# Design review: a nanobody against a Bacteroidota PepSY-like protein

The target is a beta-lactamase-inhibitor-like, PepSY-like domain-containing protein from Bacteroidota, possibly just one domain of it.

Target sequence: MKKSILFILLFSIMIASCESHTEISEDKVPAAVVTAFKAKYPGATVTKWVTEKKDGQTIYEAVFKETNGGEEEAEFNADGSFIKEH

The site centers on a helix that presents small side chains alongside a lysine, with acidic residues nearby. The binder is a 124-residue nanobody (VHH).

Starting binder sequence: QVQLVESGGGLVQAGDSLRVSCAGSGFTFSKYFLGWFRQAPGKEREFVASISSDGSTYYADSVRGRFTISRDNAESMMYLQMNSLKPEDTAVYYCAALEPPSDPTSSYGRKLYWGQGTQVTVSS

Predicted structure:
């Protein structure tokens, strides 16, 4: 019992301290970010939205396709300002 | 059907003020995230200002302190007050409206609607 509690605690701490990419639905993406993406990439098809926490800030990443068939990625701050495209 | 109609554009002199308006119909205006964009000839459409459903505003650095966005939900109107206009502000101004999160229309993805634009020309 004590060993299992310690393992769960260690597992929970590792998950909480690990900054990871988490897929989210578009309705959880700030409106400013969705608007900025759609204005910057008109006609592009979003395949998923991903969040990443970096130094206490949430970064929003659109994974999308353009006409050339390649998958692309664009990052935005929560206020909709563009960070970079990959 | 969602409709956005801009008005109030025109020819003004540098230093003048001008107010452009956006009338919305066919949706619950108060629930939508709204914004102004502009496009000069040969340039990409660029963000100018936005106003959320709760009234929070955000401005591009190039217009901060000179432009003021507002909304009148009772009249389904959004406004952009443009003061201290410069020749660099010459563009077609578009209003935009983003669907609220709980209002999907077909698959998933909030639709962004655009008006047809109003021309603002600032001569030096």
């Amino acid at each position: 019992m004590k060993k299992s509690i310690l393992f769960i605690l260690l597992f929970s701490i590792m998950i909480a301290s690990c900054e990871s990419h988490t897929e989210i639905s578009e309705d959880k993406v700030p409106a400013a970010v969705v608007t900025a993406f759609k204005a910057k990439y008109p006609g592009a098809t979003v395949t998923k939205w991903v969040t990443e926490k970096k130094d206490g800030q949430t970064i929003y990443e659109a994974v999308f396709k353009e006409t050339n068939g390649g998958e692309e990625e664009a990052e935005f701050n929560a206020d909709g300002s563009f960070i970079k495209e990959h | 059907q969602v409709q956005l109609v801009e008005s109030g554009g025109g020819l003004v002199q540098a230093g003048d003020s001008l107010r452009v308006s956006c009338a919305g119909s066919g949706f619950t205006f108060s629930k939508y995230f709204l914004g102004w964009f502009r496009q000069a000839p040969g340039k990409e459409r660029e963000f100018v200002a936005s106003i959320s459903s709760d009234g929070s505003t955000y401005y591009a650095d190039s217009v901060r302190g000179r432009f003021t966005i507002s909304r009148d939900n009772a009249e389904s109107m959004m406004y952009l007050q443009m003061n201290s206009l410069k020749p660099e502000d010459t563009a077609v101004y578009y209003c935009a409206a983003l669907e609220p999160p709980s209002d999907p229309t077909s698959s998933y993805g909030r639709k962004l609607y655009w008006g047809q634009g109003t021309q603002v020309t600032v001569s030096s």

Numbering runs sequentially along each chain and follows no antibody scheme. All structures and effects of sequence changes here are inferred from computation, not measured. Each variant is made from, and compared with, the incumbent: the best design so far.

## 1. F33Y, Y58N and P101N

Binder F33 in CDR1 rests against target A31, A32 and T35, Y58 in CDR2 against D79, and P101 in CDR3 against D27. With all three substitutions, the complex is predicted to form more readily, and this variant becomes the incumbent.

Y33 keeps the two alanines but loses T35, N58 hydrogen-bonds to the backbone of D79, and N101 stays against D27. Small polar amides plausibly suit these acidic surroundings, though no substitution can be credited alone.

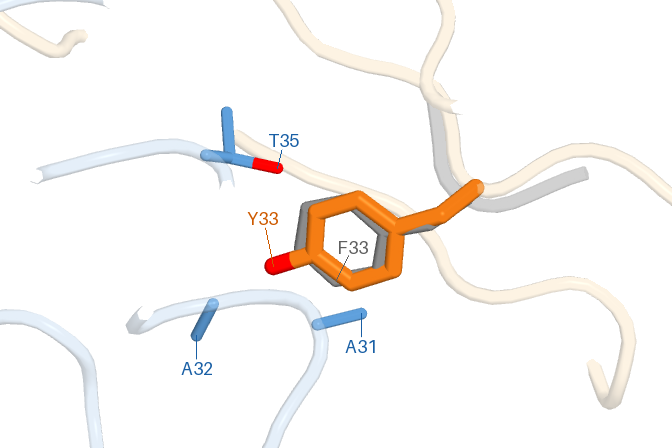
F33Y beside target A31, A32 and T35, with the old side chain gray, the new one orange and target residues blue. In every panel, a dashed line is a polar contact in that particular model; a bond that most other predictions lack is treated as absent in the text.

## 2. R110V

Binder R110 in CDR3 lies against target E26 and makes backbone hydrogen bonds to E26 and K38. R110V brings a large loss in predicted affinity.

No reliable binding arrangement emerges. Valine retains the backbone groups, so the missing reach or charge, or a changed loop shape, may be responsible.

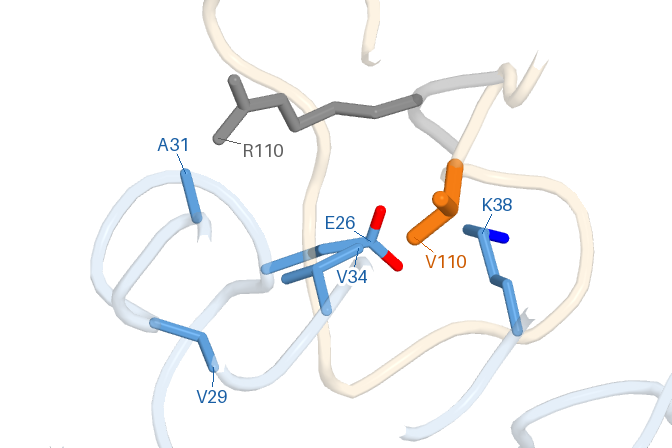
R110V near target E26, V34 and K38.

## 3. N58Y and L112I

Binder N58 bonds to the backbone of target D79, while L112 in CDR3 contacts T35 and K38. The N58Y/L112I variant is predicted to be strongly affinity-lowering.

Its position on the target is uncertain. The starting design accommodates Y58, which casts some suspicion on isoleucine's branching next to the backbone, but the two effects are not separated.

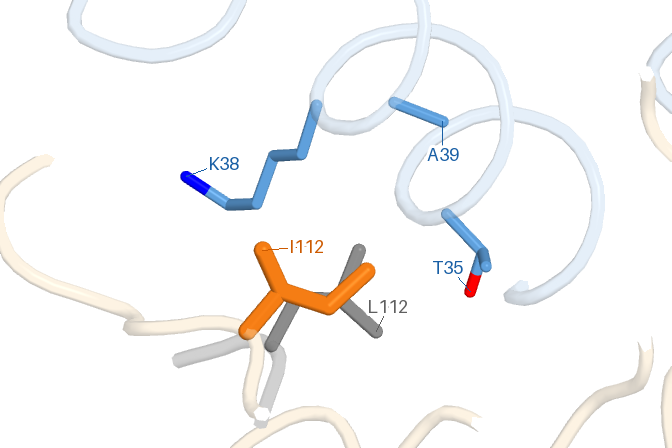
L112I near target T35, K38 and A39.

## 4. L112D

Here binder L112, which leans on target T35 and K38, changes alone. Predicted binding strength for L112D seems far lower than for the incumbent.

No dependable complex is modelled. Aspartate could in principle pair with K38, but the position probably needs leucine's nonpolar bulk more than a charge.

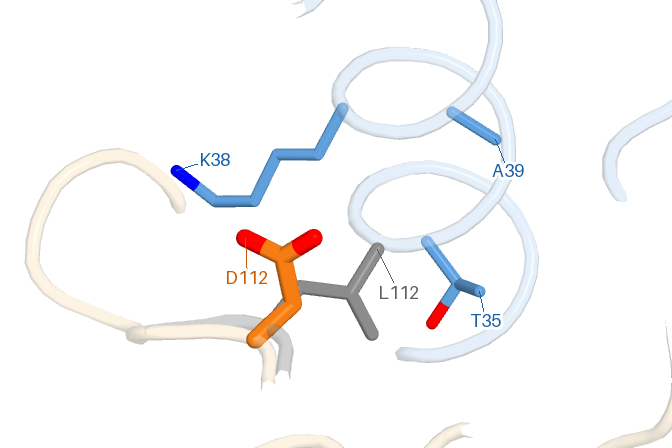
L112D near target T35, K38 and A39.

## 5. Y33K

The ring of binder Y33 covers target A31 and A32. Given Y33K, predicted binding drops sharply.

The variant finds no convincing placement. Alanine methyl groups offer a lysine no charge partner, and a flexible chain likely covers them less well than a ring.

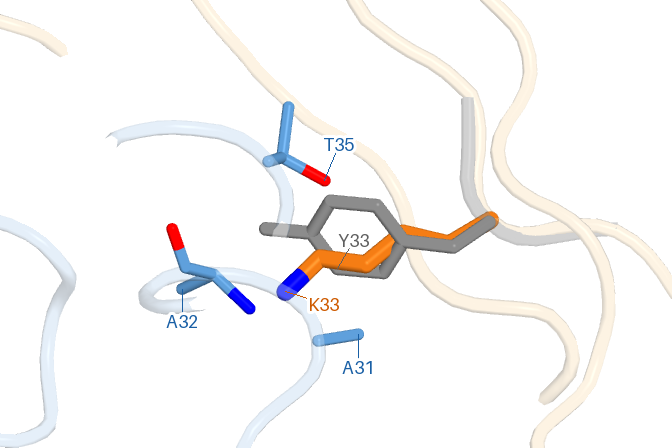
Y33K near target A31, A32 and T35.

## 6. L112Y

This substitution puts an aromatic ring where binder L112 meets target T35 and K38. For L112Y, computed affinity falls far below the incumbent's.

The new contacts cannot be read reliably. With both aspartate and tyrosine faring badly, the position appears to need a particular size and shape.

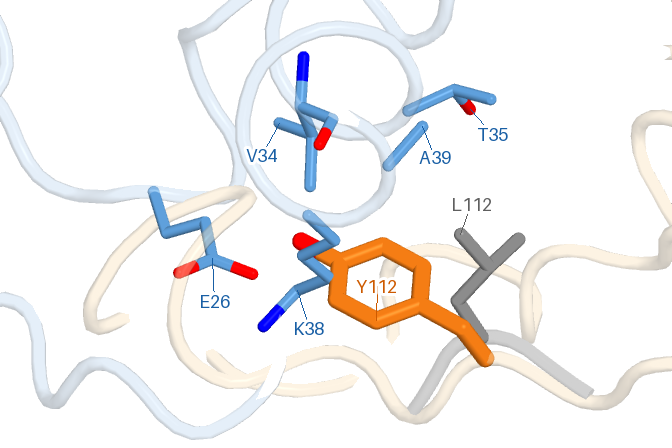
L112Y near target T35, K38 and A39.

## 7. G109H and R110I

Binder G109 in CDR3 only grazes target E26, while R110 bonds to E26 and K38. If the binder undergoes G109H and R110I, the complex is expected to form much less readily.

The docking is unresolved. Isoleucine may share valine's shortcomings at 110, and replacing glycine may strain the loop, but either could account for the result.

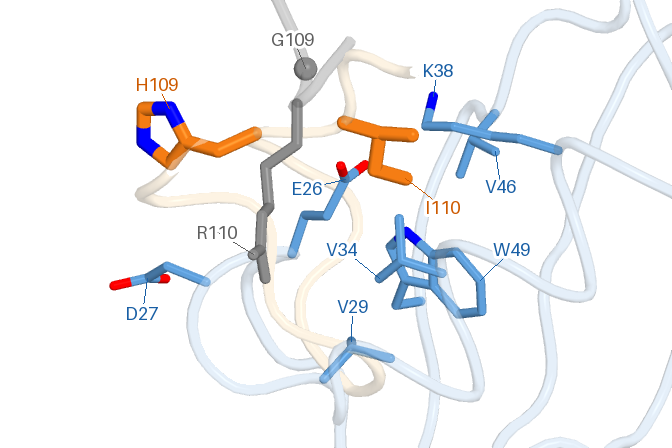
G109H and R110I near target E26, D27, V34 and K38.

## 8. R110S

Serine offers a small polar side chain where binder R110 contacts target E26 and K38. R110S leads to a steep loss of predicted affinity.

No trustworthy interface results. Serine lacks valine's branching and greasiness, so the shared problem is more likely the absence of arginine.

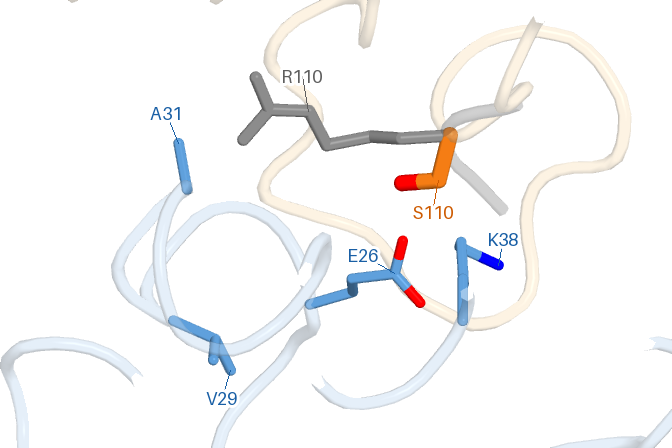
R110S near target E26 and K38.

## 9. Y33F, G109K and R110K

Binder Y33 covers target A31 and A32, G109 brushes E26, and R110 bonds to E26 and K38. The Y33F/G109K/R110K variant is computed to be severely affinity-lowering.

Its orientation is undetermined. Positive charge at 109 and 110 does not suffice in this combination, although the accompanying changes prevent a clean comparison of lysine with arginine.

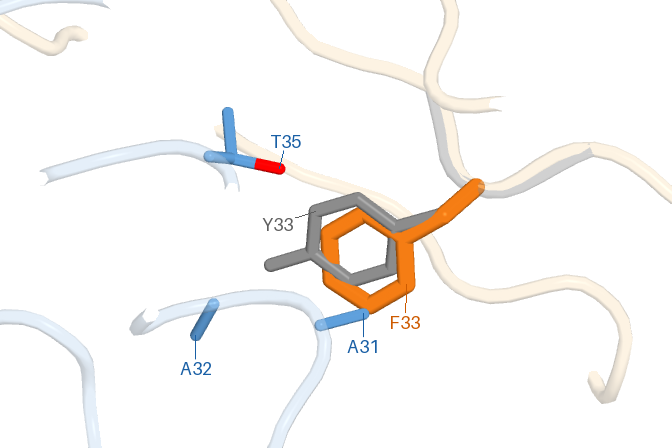
Y33F near target A31, A32 and T35.

## 10. L98D and G109P

Binder L98 in CDR3 sits against target A31 and V34, and G109 lies at the edge of E26. Modelled binding for L98D/G109P looks much weaker than for the incumbent.

No clear binding mode appears. Aspartate would bring charge to a nonpolar patch and proline would restrict the loop's backbone, so both are plausible causes.

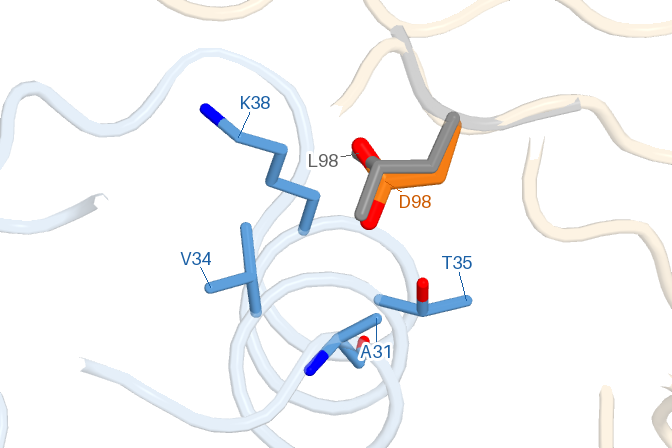
L98D near target A31, V34, T35 and K38.

## 11. Y33L and N58K

Binder Y33 contacts target A31 and A32, and N58 bonds to the D79 backbone. Given Y33L and N58K, expected binding drops a long way.

The prediction does not settle on a complex. Losing the ring may hurt, as it seems to with Y33K, but the change at 58 could also contribute.

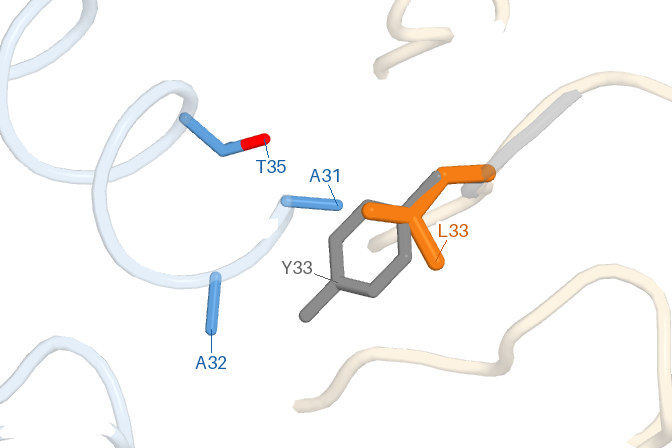
Y33L near target A31, A32 and T35.

## 12. R110Y

Tyrosine keeps a large side chain where binder R110 meets target E26 and K38. For R110Y, predicted affinity relative to the incumbent falls heavily.

The modelled placement is unreliable. Bulk alone apparently cannot replace arginine's flexible, positively charged side chain beside E26.

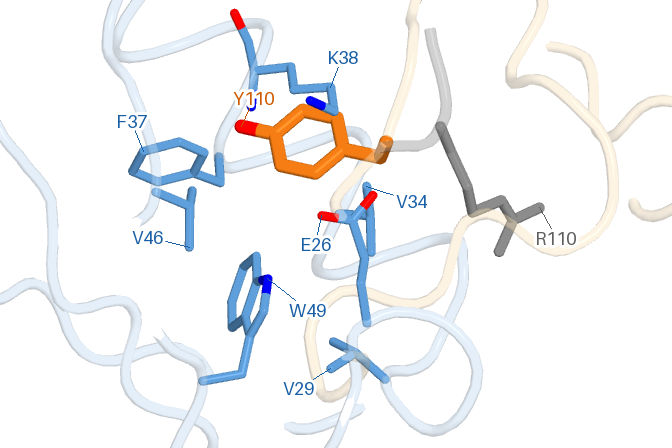
R110Y near target E26, V34, F37 and K38.

## 13. L98I

Binder L98, against target A31 and V34, is exchanged for its isomer. With L98I, the complex is predicted to form far less readily.

No credible interface remains to explain why. Since size and nonpolar character are preserved, the branch position probably matters, either for fit or for the shape of CDR3.

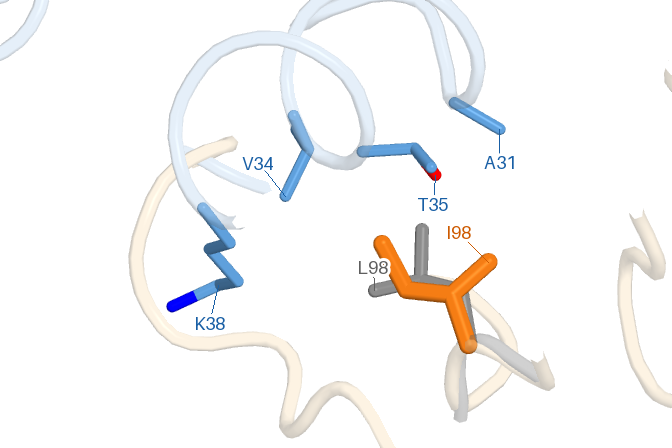
L98I near target A31, V34, T35 and K38.

## 14. N101H

Binder N101 rests against target D27. N101H yields a gain in predicted affinity and is carried forward in the new incumbent.

H101 itself makes only marginal contact with D27, but neighboring binder S102 gains backbone and side-chain hydrogen bonds to it. The benefit is therefore likely indirect, through a repositioned loop.

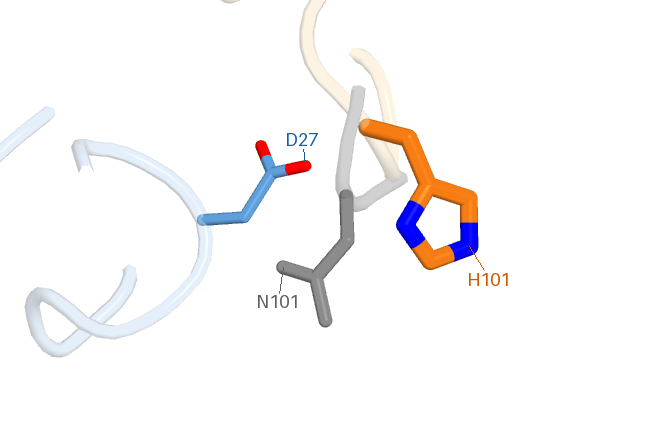
N101H beside target D27.

## 15. S107Q and Y108D

In CDR3, binder S107 has no consistent target contact, and Y108 makes a backbone hydrogen bond to target K38. The S107Q/Y108D variant is predicted to be affinity-enhancing and becomes the incumbent.

Q107 hydrogen-bonds to the backbones of target I24 and E26, lies against K48 and W49, and makes a backbone hydrogen bond to W49. D108 forms a salt bridge with K38 and touches V46. Together these contacts probably outweigh D108's proximity to the like charge of E26, though neither substitution is tested alone.

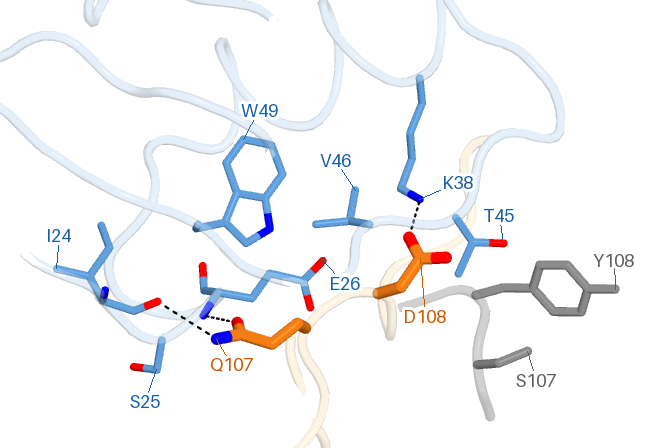
S107Q and Y108D among target I24, E26, K38, V46 and W49.

## 16. D108R and R110Y

Binder D108 pairs with target K38 and touches V46 near E26, while R110 contacts E26 and keeps its backbone bond to K38. Predicted binding strength for D108R/R110Y seems far below the incumbent's.

No well-defined complex emerges. Arginine at 108 would oppose K38's charge, but R110Y is already damaging alone, so the cost of D108R is unknown.

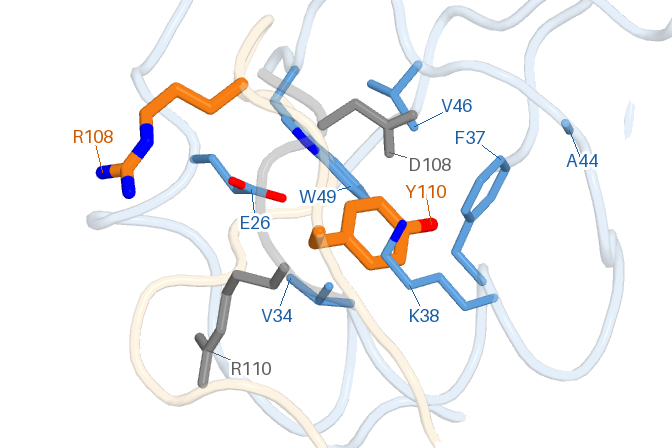
D108R and R110Y near target E26, K38, V46 and W49.

## The resulting design

The best design overall is variant 15, which carries F33Y, Y58N, P101H, S107Q and Y108D. Its predicted binding is far better than the starting design's, and its interface is modelled with confidence.

Final binder sequence: QVQLVESGGGLVQAGDSLRVSCAGSGFTFSKYYLGWFRQAPGKEREFVASISSDGSTNYADSVRGRFTISRDNAESMMYLQMNSLKPEDTAVYYCAALEPHSDPTSQDGRKLYWGQGTQVTVSS

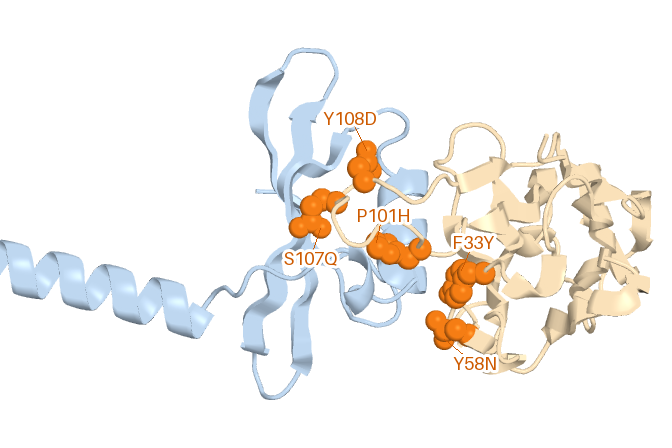
The whole final complex, with the target pale blue, the binder pale orange and side chains that differ from the start as orange spheres.

## What the target wants

The predictions favor nonpolar cover for the target helix. Binder Y33 lies over A31 and A32, L98 over A31 and V34, and L112 over T35, K38 and A39. The untested framework residues add to this: binder F37 and W114 meet target A39, and E44 forms a salt bridge with K40.

Beside that patch, they favor polar CDR3 contacts. Binder R110 lies against target E26 and bonds to K38 through its backbone, and G109 makes a backbone bond to E26. H101 now hydrogen-bonds to E26 and touches D27. Q107 reaches the target's loop and strand at I24 and W49, while D108 pairs with K38. N58 is retained but is not among the final contacts, so its role is uncertain.

The predictions argue against replacing binder R110, L98 or L112, even with isoleucine at 98, and against lysine at 33. Changes to G109 also fare badly, though only ever alongside other substitutions.